The target is a bacterial Rrf2 family transcriptional regulator.

Target sequence: MMAKLVKFSESASLGIHAMIVLASRHGQLVPLKEIASALSASEAHLSKVLQRLHKSELLKATRGPLGGYALTREPKEISLLEVYQAIEGPLHPRSCLFSMPVCTGMACELGAFVGDLEERLRDKLANTTLADLVQG

Starting binder sequence: GSTKKEKKRKLIIELIDLAVELVEAFEKRVEKNGEPSEEDEEDVYEVLKDLHALVLIFIFSEELNN

Structure prediction before any mutation:
């Protein structure tokens, strides 16, 4: 399987949704159960995703019965690209969308478009912050 | 407020435009190279799923803030 520039797995989608919930309640500790309830998500899956986000220092965790999660930075300082990469890892360039490493003529036309598409998607993720997605 | 809604709407439209461009590029490749492989169709489908996931994220942000 070739590396993908943008792949929105269930984990990536869940992580971005979770960060939006935390951004909407910025300044509060939000317990796992409350985030899971807001997203109608499995606590087990959400816990794994939140651990990745915590490892990337995008959120902080406070343990214990009064604990929860909160953003480590202001929502305007956190891009969707950062959240995506925390879950899926760094984006890697692809020469072609399909498994055709040697481009010729018209075959390279689709490869060039895929590269352009990947760049445009990367730019959208980088230029969209959590603040853009929550009420101001 | 309304500026953020306009930015989200613009982002959704741009994602839809990218999806259309992808389908058109794929169709053009099929016209010139013949029937696509199963792998080619799966790759296009995966990109479309990713674009759709982004649209759903932007819609969710509207629902959460309302």
């Amino acid at each position: 399987m070739m590396a993908k520039l943008v792949k929105f797995s269930e984990s990536a989608s869940l992580g971005i949704h979770a960060m939006i919930v935390l951004a909407s309640r910025h300044g509060q500790l939000v317990p796992l159960k409350e985030i899971a309830s807001a997203l109608s998500a499995s606590e087990a899956h959400l816990s794994k995703v939140l651990q990745r986000l915590h490892k990337s220092e995008l959120l902080k965790a406070t343990r214990g019965p009064l604990g929860g999660y909160a953003l480590t930075r202001e929502p305007k300082e956190i891009s969707l690209l950062e959240v995506y990469q925390a879950i899926e890892g760094p984006l890697h360039p692809r020469s072609c969308l399909f498994s055709m490493p040697v481009c010729t003529g018209m075959a390279c036309e689709l490869g060039a478009f895929v590269g352009d598409l990947e760049e445009r998607l990367r730019d959208k993720l980088a230029n969209t912050t959590l603040a853009d997605l929550v009420q101001g | 407020g309304s500026t953020k809604k306009e930015k989200k709407r613009k982002l959704i439209i741009e994602l839809i435009d990218l999806a259309v461009e992808l389908v058109e590029a794929f169709e053009k490749r099929v016209e010139k190279n013949g029937e696509p492989s199963e792998e080619d169709e799966e790759d296009v489908y995966e990109v479309l799923k990713d674009l759709h996931a982004l649209v759903l994220i932007f819609i969710f942000s509207e629902e959460l803030n309302n």

All structures here were computed rather than measured, as was every verdict on whether a replacement helped, hurt or preserved binding.

## Trial 1: E14K

With E14K, predicted binding dropped. Glu14, on the binder's first helix, had formed a salt bridge with the target's Lys124. Lysine reversed the charge, probably trading that attraction for repulsion. The variant had no reliably modelled position on the target, so its contacts could not be read.

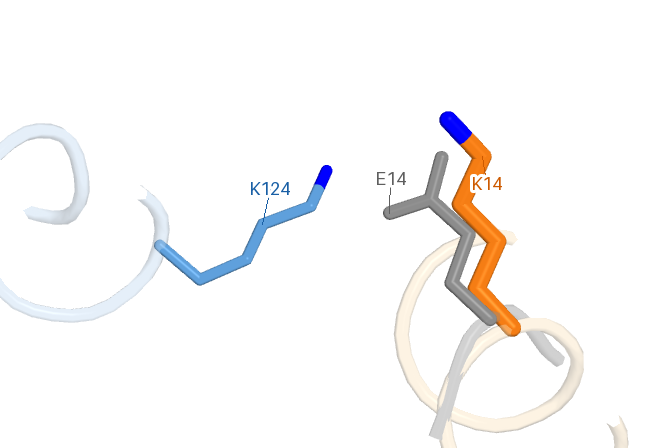
E14K near the target's Lys124, with the old side chain in gray, the new one in orange and target residues in blue. The close-ups each come from a single predicted structure, whose polar contacts are dashed; the text goes by what most predictions agree on, which may be fewer bonds.

## Trial 2: L64Y+N65D

When it came to L64Y+N65D, modelled binding got worse. At the end of the binder's second helix, Leu64 had rested against the target's Ile20 and Ser24, while Asn65 hydrogen-bonded to the backbone of the target's Leu133 and Gln135. Tyrosine added bulk, and aspartate removed a side-chain hydrogen-bond donor. Either could have been responsible, and no dependable complex emerged to settle it.

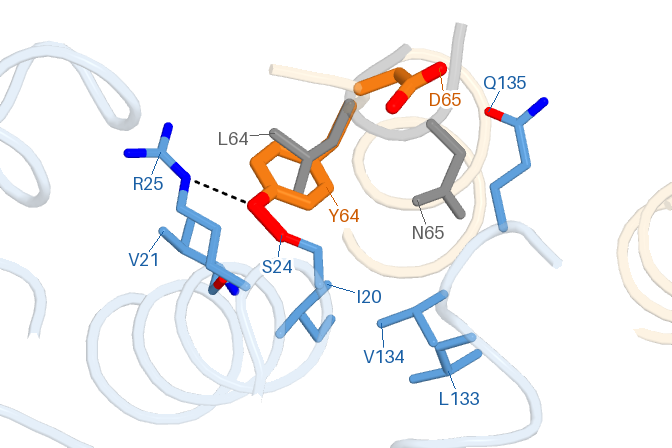
L64Y+N65D among the target's Ile20, Ser24, Leu133, Val134 and Gln135.

## Trial 3: I57M+L64H

The prediction for I57M+L64H was weaker binding. Ile57, on the binder's second helix, had nestled against the target's Phe8, Ile16 and His17. Methionine is more flexible and lacks isoleucine's branching, while histidine put a polar ring where Leu64 had met the target's Ile20. Both plausibly spoiled the fit, but the binding arrangement was uncertain and their effects could not be separated.

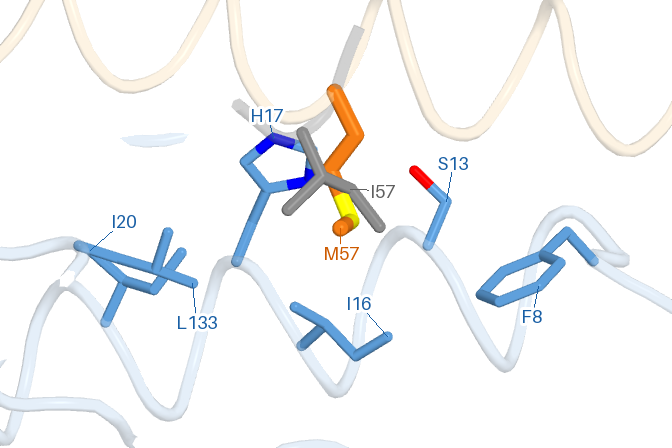
I57M near the target's Phe8, Ile16, His17 and Ile20.

## Trial 4: E14M

For the E14M variant, computed binding showed a loss relative to the parent sequence, still the starting design. Methionine cannot form a salt bridge with the target's Lys124, and again the binder could not be placed with confidence. Since a neutral side chain lost ground just as a positive one had, the negative charge of Glu14 itself seemed to matter.

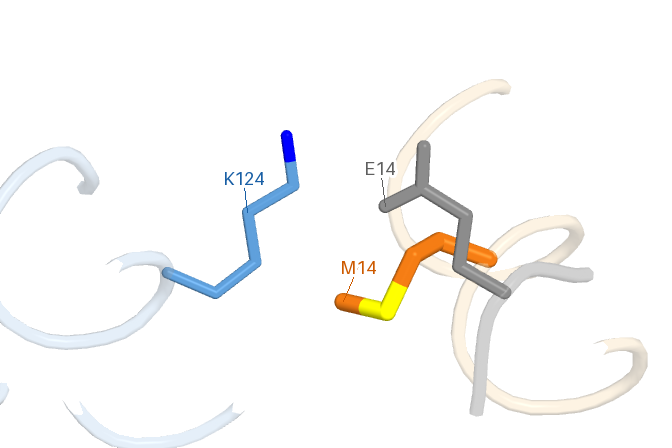
E14M beside the target's Lys124.

## Trial 5: L22D

When L22D was applied, the predicted hold on the target weakened sharply. Leu22, on the binder's first helix, had lain against the target's Phe113. No trustworthy complex was obtained, but the likely cost was forcing a short, charged side chain to give up water beside an aromatic ring that offered no compensating charge.

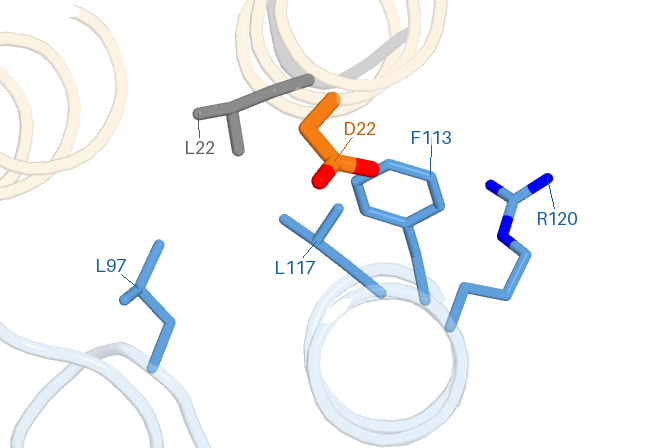
L22D laid onto the parent's pose, near the target's Leu97, Phe113, Leu117 and Arg120.

## Trial 6: K32H

Given K32H, predicted binding stayed about level. Lys32, late in the binder's first helix, had only grazed the target's Glu109, and histidine leaned on the target's Met106 instead. One peripheral contact apparently stood in for another, and the replacement was not kept.

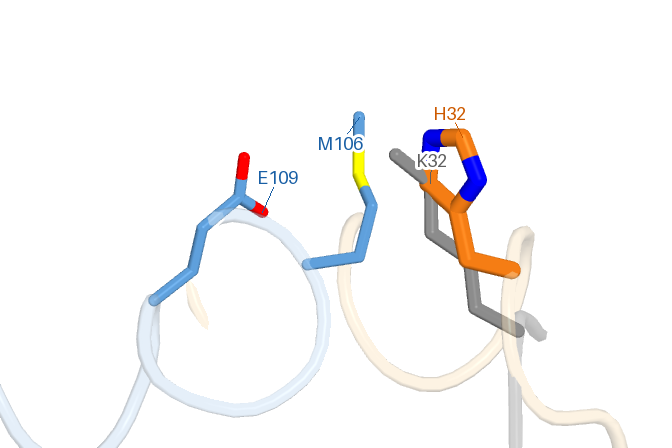
K32H near the target's Met106 and Glu109.

## Trial 7: K8R+D43L

As for K8R+D43L, modelled binding got much better. On the binder's first helix, Lys8 had touched the target's Leu133 and hydrogen-bonded to its backbone. Arg8 bonded to the backbone of the target's Asp132 instead and lay against both residues. On the second helix, Asp43 had sat against the target's Phe98, whereas Leu43 met the target's Leu110 and Val114.

Swapping a carboxylate for a hydrocarbon among nonpolar neighbours made chemical sense, as did arginine's extra reach and hydrogen-bond donors. Neither replacement was tested alone, so the credit belonged to the pair. This variant became the parent sequence.

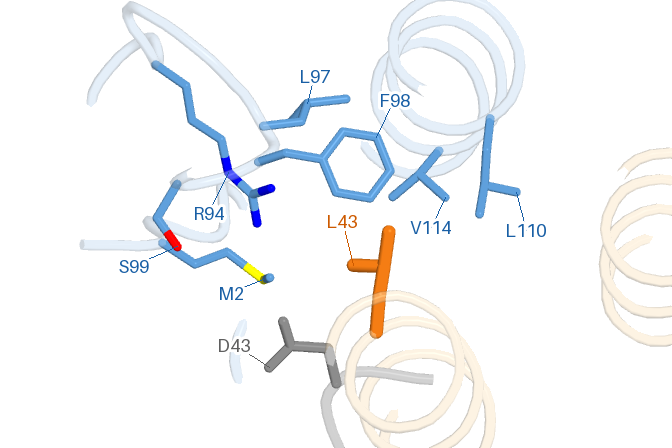
D43L near the target's Phe98, Leu110 and Val114.

## Trial 8: E21F

E21F was expected to weaken binding. Glu21, on the binder's first helix, had both touched the target's Phe113 and formed a salt bridge with the target's Arg120. Phenylalanine kept only the Phe113 contact. A salt bridge that the parent sequence now made between binder Lys32 and target Glu109 also disappeared. The ring evidently did not repay the lost charge pairing.

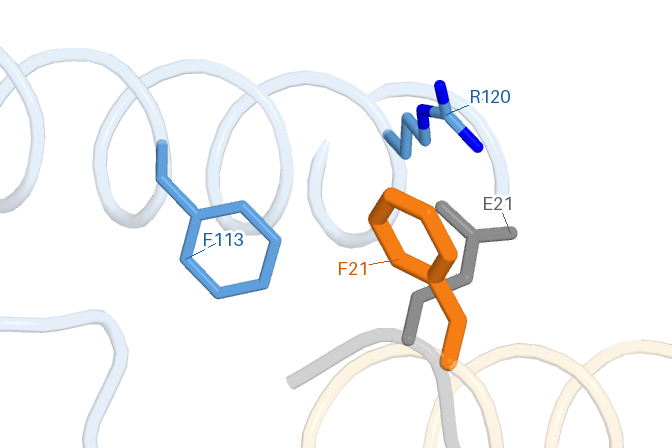
E21F near the target's Phe113 and Arg120.

## Trial 9: N65F

With N65F, the computed result was a large loss against the parent sequence. Phenylalanine still touched the target's Val134 and Gln135 and also reached Ser24, but the binder's hydrogen bonds to the backbone of Leu133 and Gln135 were gone. Nearby, binder Leu64 left the target's Ile20 and Ser24, and binder Phe60 left the target's Val21. The ring seemed to have removed a polar anchor and unsettled the end of the helix.

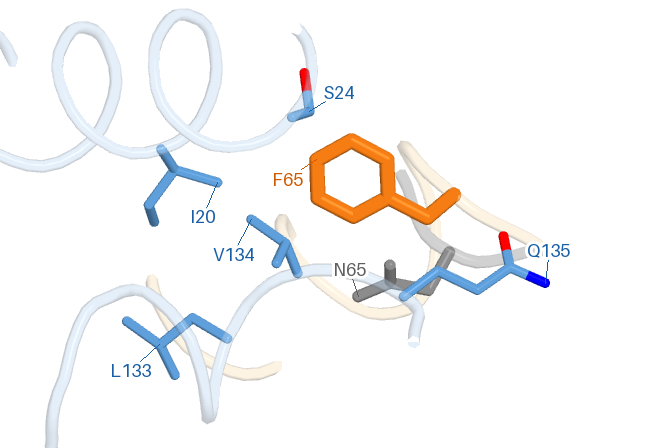
N65F among the target's Ser24, Leu133, Val134 and Gln135.

## Trial 10: I57F

Once I57F was introduced, predicted binding weakened greatly, and the binder's placement became unreliable. The site formed by the target's Phe8, Ile16 and His17 had accommodated isoleucine but probably lacked room for a rigid ring. Together with the earlier variant containing methionine, this suggested that shape mattered here as well as hydrophobicity.

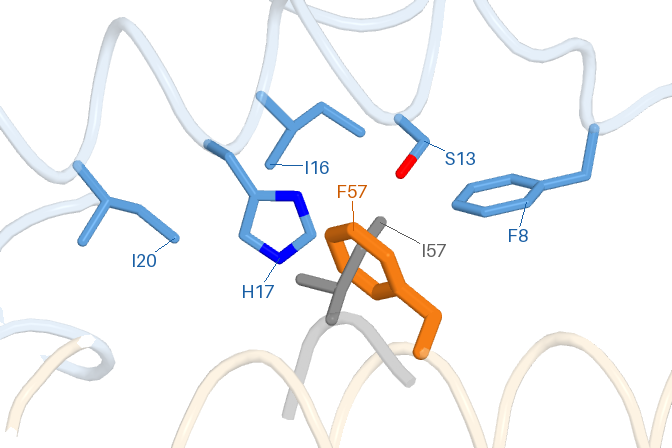
I57F near the target's Phe8, Ser13, Ile16, His17 and Ile20.

## Trial 11: E39Q

Under E39Q, modelled binding held roughly steady. Glu39, early in the binder's second helix, had hydrogen-bonded to the target's Ser99 in the starting design, but in the current parent sequence it merely brushed the target's Met2. Glutamine made no lasting contact. The charge apparently contributed little, and the parent sequence was retained.

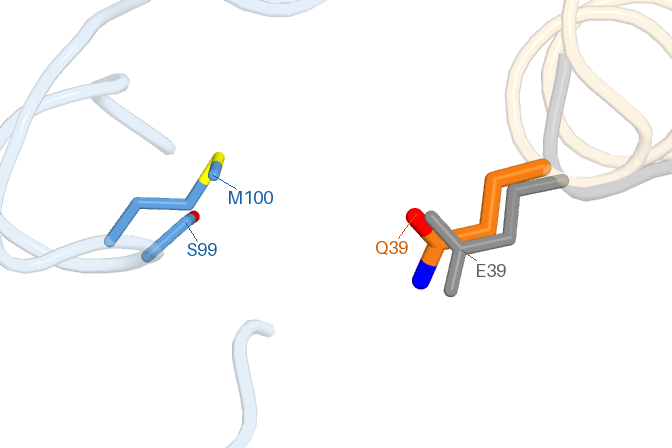
E39Q with the target's Ser99 and Met100.

## Trial 12: R29P+F58A

When it came to R29P+F58A, predicted binding got far worse. Binder Arg29 had rested on the target's Leu110, and binder Phe58 on the target's Leu80 and Leu133. Neither new residue kept a stable contact. Binder Leu18 also lost the target's Leu121, and the salt bridge from binder Lys32 to target Glu109 broke. Proline may have distorted the first helix, and alanine may have left a hydrophobic gap beside the second, but their shares of the loss were unknown.

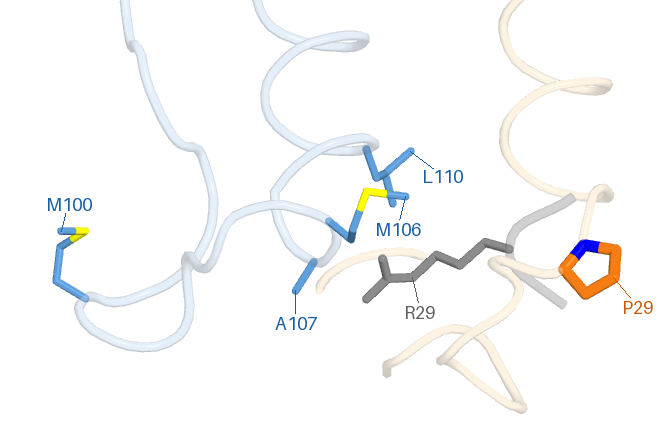
R29P near the target's Met106, Ala107 and Leu110.

## Trial 13: L22Y+R29Y

The expectation for L22Y+R29Y was weaker binding. Binder Tyr22 kept the target's Phe113 and added Leu117, while binder Tyr29 stayed on the target's Leu110. Elsewhere, binder Leu18 gave up the target's Leu121 and gained Arg120, binder Glu21 left the target's Phe113, and binder Phe58 gained the target's Thr128. The rings may have nudged the first helix out of its preferred position, though these mixed changes did not clearly explain the loss or single out either tyrosine.

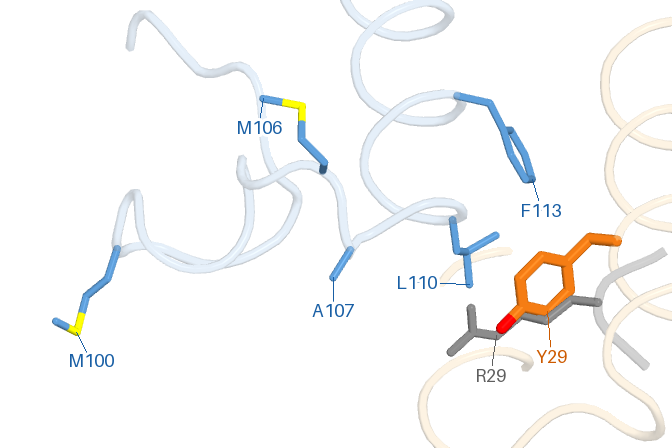
R29Y near the target's Met106, Leu110 and Phe113.

## Trial 14: S61N

For S61N, computed binding fell far below that of the parent sequence. Ser61, on the binder's second helix, had fitted against the target's Leu133 and hydrogen-bonded to its backbone. Asparagine lost both interactions and only skimmed the target's Gln135.

The binder's Arg8, Ile57 and Leu64 also lost their packing against the target's Asp132, His17 and Ile20, respectively. New contacts from binder Leu18 to target Arg120, and from binder Asp50 to target Val6 and Lys7, did not compensate. The site probably had room only for a very small polar side chain.

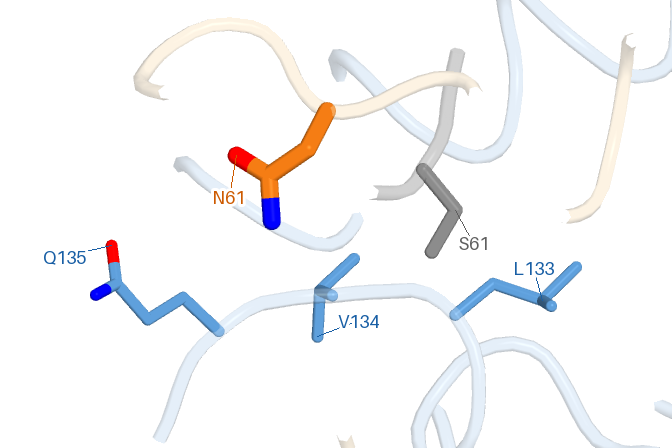
S61N beside the target's Leu133, Val134 and Gln135.

## Trial 15: E46D

With E46D applied, the predicted interaction persisted essentially unchanged. Glu46, on the binder's second helix, had no persistent partner in the parent sequence, and the shorter aspartate touched the target's Lys4. The charge was preserved, and the added contact apparently counted for little. The replacement was not carried forward.

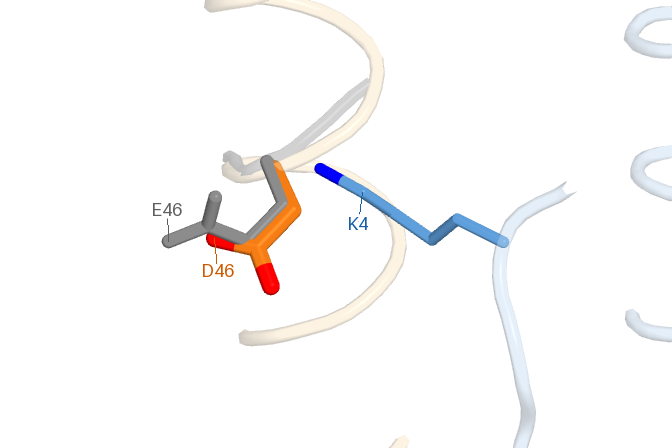
E46D near the target's Lys4.

## Trial 16: D50N

Given D50N, modelled binding stayed about level. Asp50, midway along the binder's second helix, had hydrogen-bonded to the backbone of the target's Phe8. Asparagine kept that bond, added one to the backbone of the target's Val6, and lay against Phe8. An amide can both donate and accept hydrogen bonds, which suits exposed backbone, but the extra contacts brought no clear gain and Asp50 stayed.

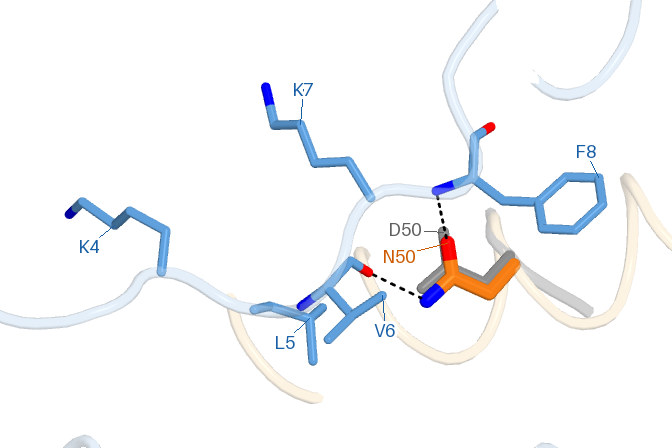
D50N alongside the target's Lys4, Val6, Lys7 and Phe8.

## Trial 17: A25F

As for A25F, predicted binding got better. Ala25, on the binder's first helix, had reached only the target's Phe113, whereas phenylalanine spread across Glu109, Leu110 and Phe113. Binder Phe26 and Val44 also gained contact with the target's Leu110. Binder Arg29 took over from Lys32 in the salt bridge to the target's Glu109, and binder Glu21 lost its contact with Phe113.

The ring probably covered nonpolar surface that alanine had left open and, unlike the ring at position 21, replaced no charged side chain. A25F joined K8R+D43L in the parent sequence.

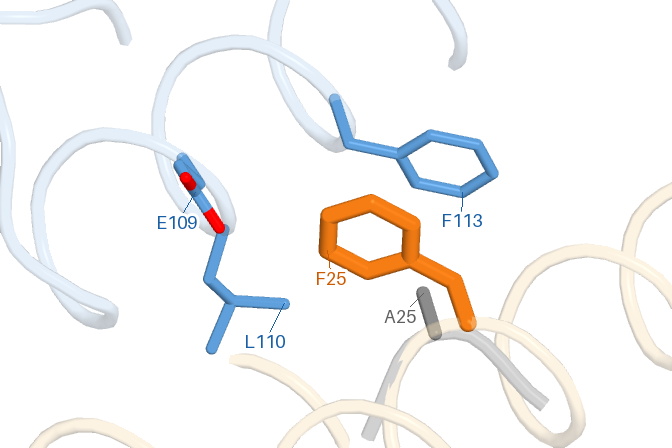
A25F against the target's Glu109, Leu110 and Phe113.

## Trial 18: N33Y

N33Y was predicted to strengthen binding. Asn33, at the far end of the binder's first helix, had touched only the target's Met106. Tyrosine lay across the target's Gly105, Met106 and Glu109 and hydrogen-bonded to Glu109. Binder Phe26 gained contact with Met106, and binder Lys32 recovered its salt bridge to Glu109. A broad ring with a polar tip seemed well suited to this mixed surface, and the replacement was kept.

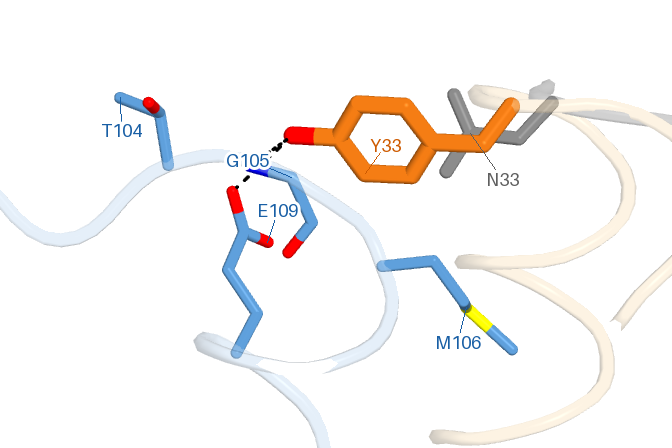
N33Y near the target's Gly105, Met106 and Glu109.

## The resulting design

The best design carried K8R+D43L+A25F+N33Y. Its predicted binding was far better than that of the starting design, and its interface was modelled with confidence.

Final binder sequence: GSTKKEKRRKLIIELIDLAVELVEFFEKRVEKYGEPSEEDEELVYEVLKDLHALVLIFIFSEELNN

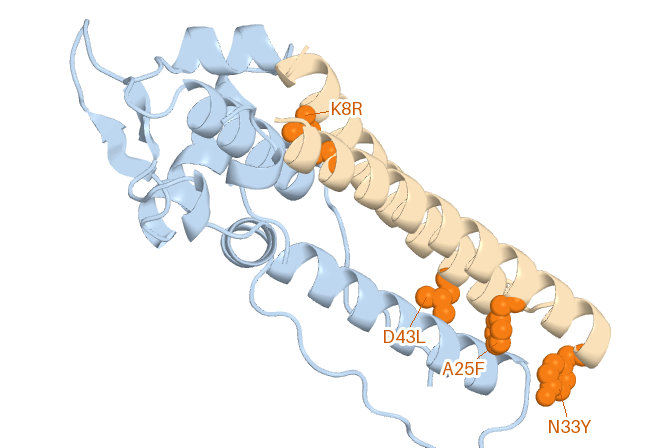
The whole final complex, with the target in pale blue, the binder in pale orange and the side chains that differ from the start as orange spheres.

## What this target wants from a binder

The predictions favored nonpolar coverage of the target's Met106, Leu110, Phe113 and Val114. That meant Phe25 and Tyr33 on the binder, along with the existing Leu22 and Phe26, and Leu43, whose benefit was seen only together with Arg8. They also favored acids at binder positions 14 and 21, facing the target's Lys124 and Arg120. The target's Glu109 drew salt bridges from binder Arg29 and Lys32.

Toward the end of the binder's second helix, the predictions favored keeping the existing fit: branched Ile57 against the target's Ile16 and His17, and small Ser61 and polar Asn65 bonding to the backbone around the target's Leu133. Binder Phe58 and Leu64 also looked worth preserving, although they were changed only in pairs. Binder positions 32, 39, 46 and 50 each tolerated the one replacement tried.

The changes to avoid, by these predictions, were removing the acid at binder position 14 or 21, putting an acid at 22, enlarging Ser61, and placing a bulky ring at 57 or 65. Proline within the first helix was also suspect. Aromatic replacements improved predicted binding where they extended a short side chain over available target surface, and reduced it where they displaced a salt bridge, a backbone hydrogen bond or an already close fit.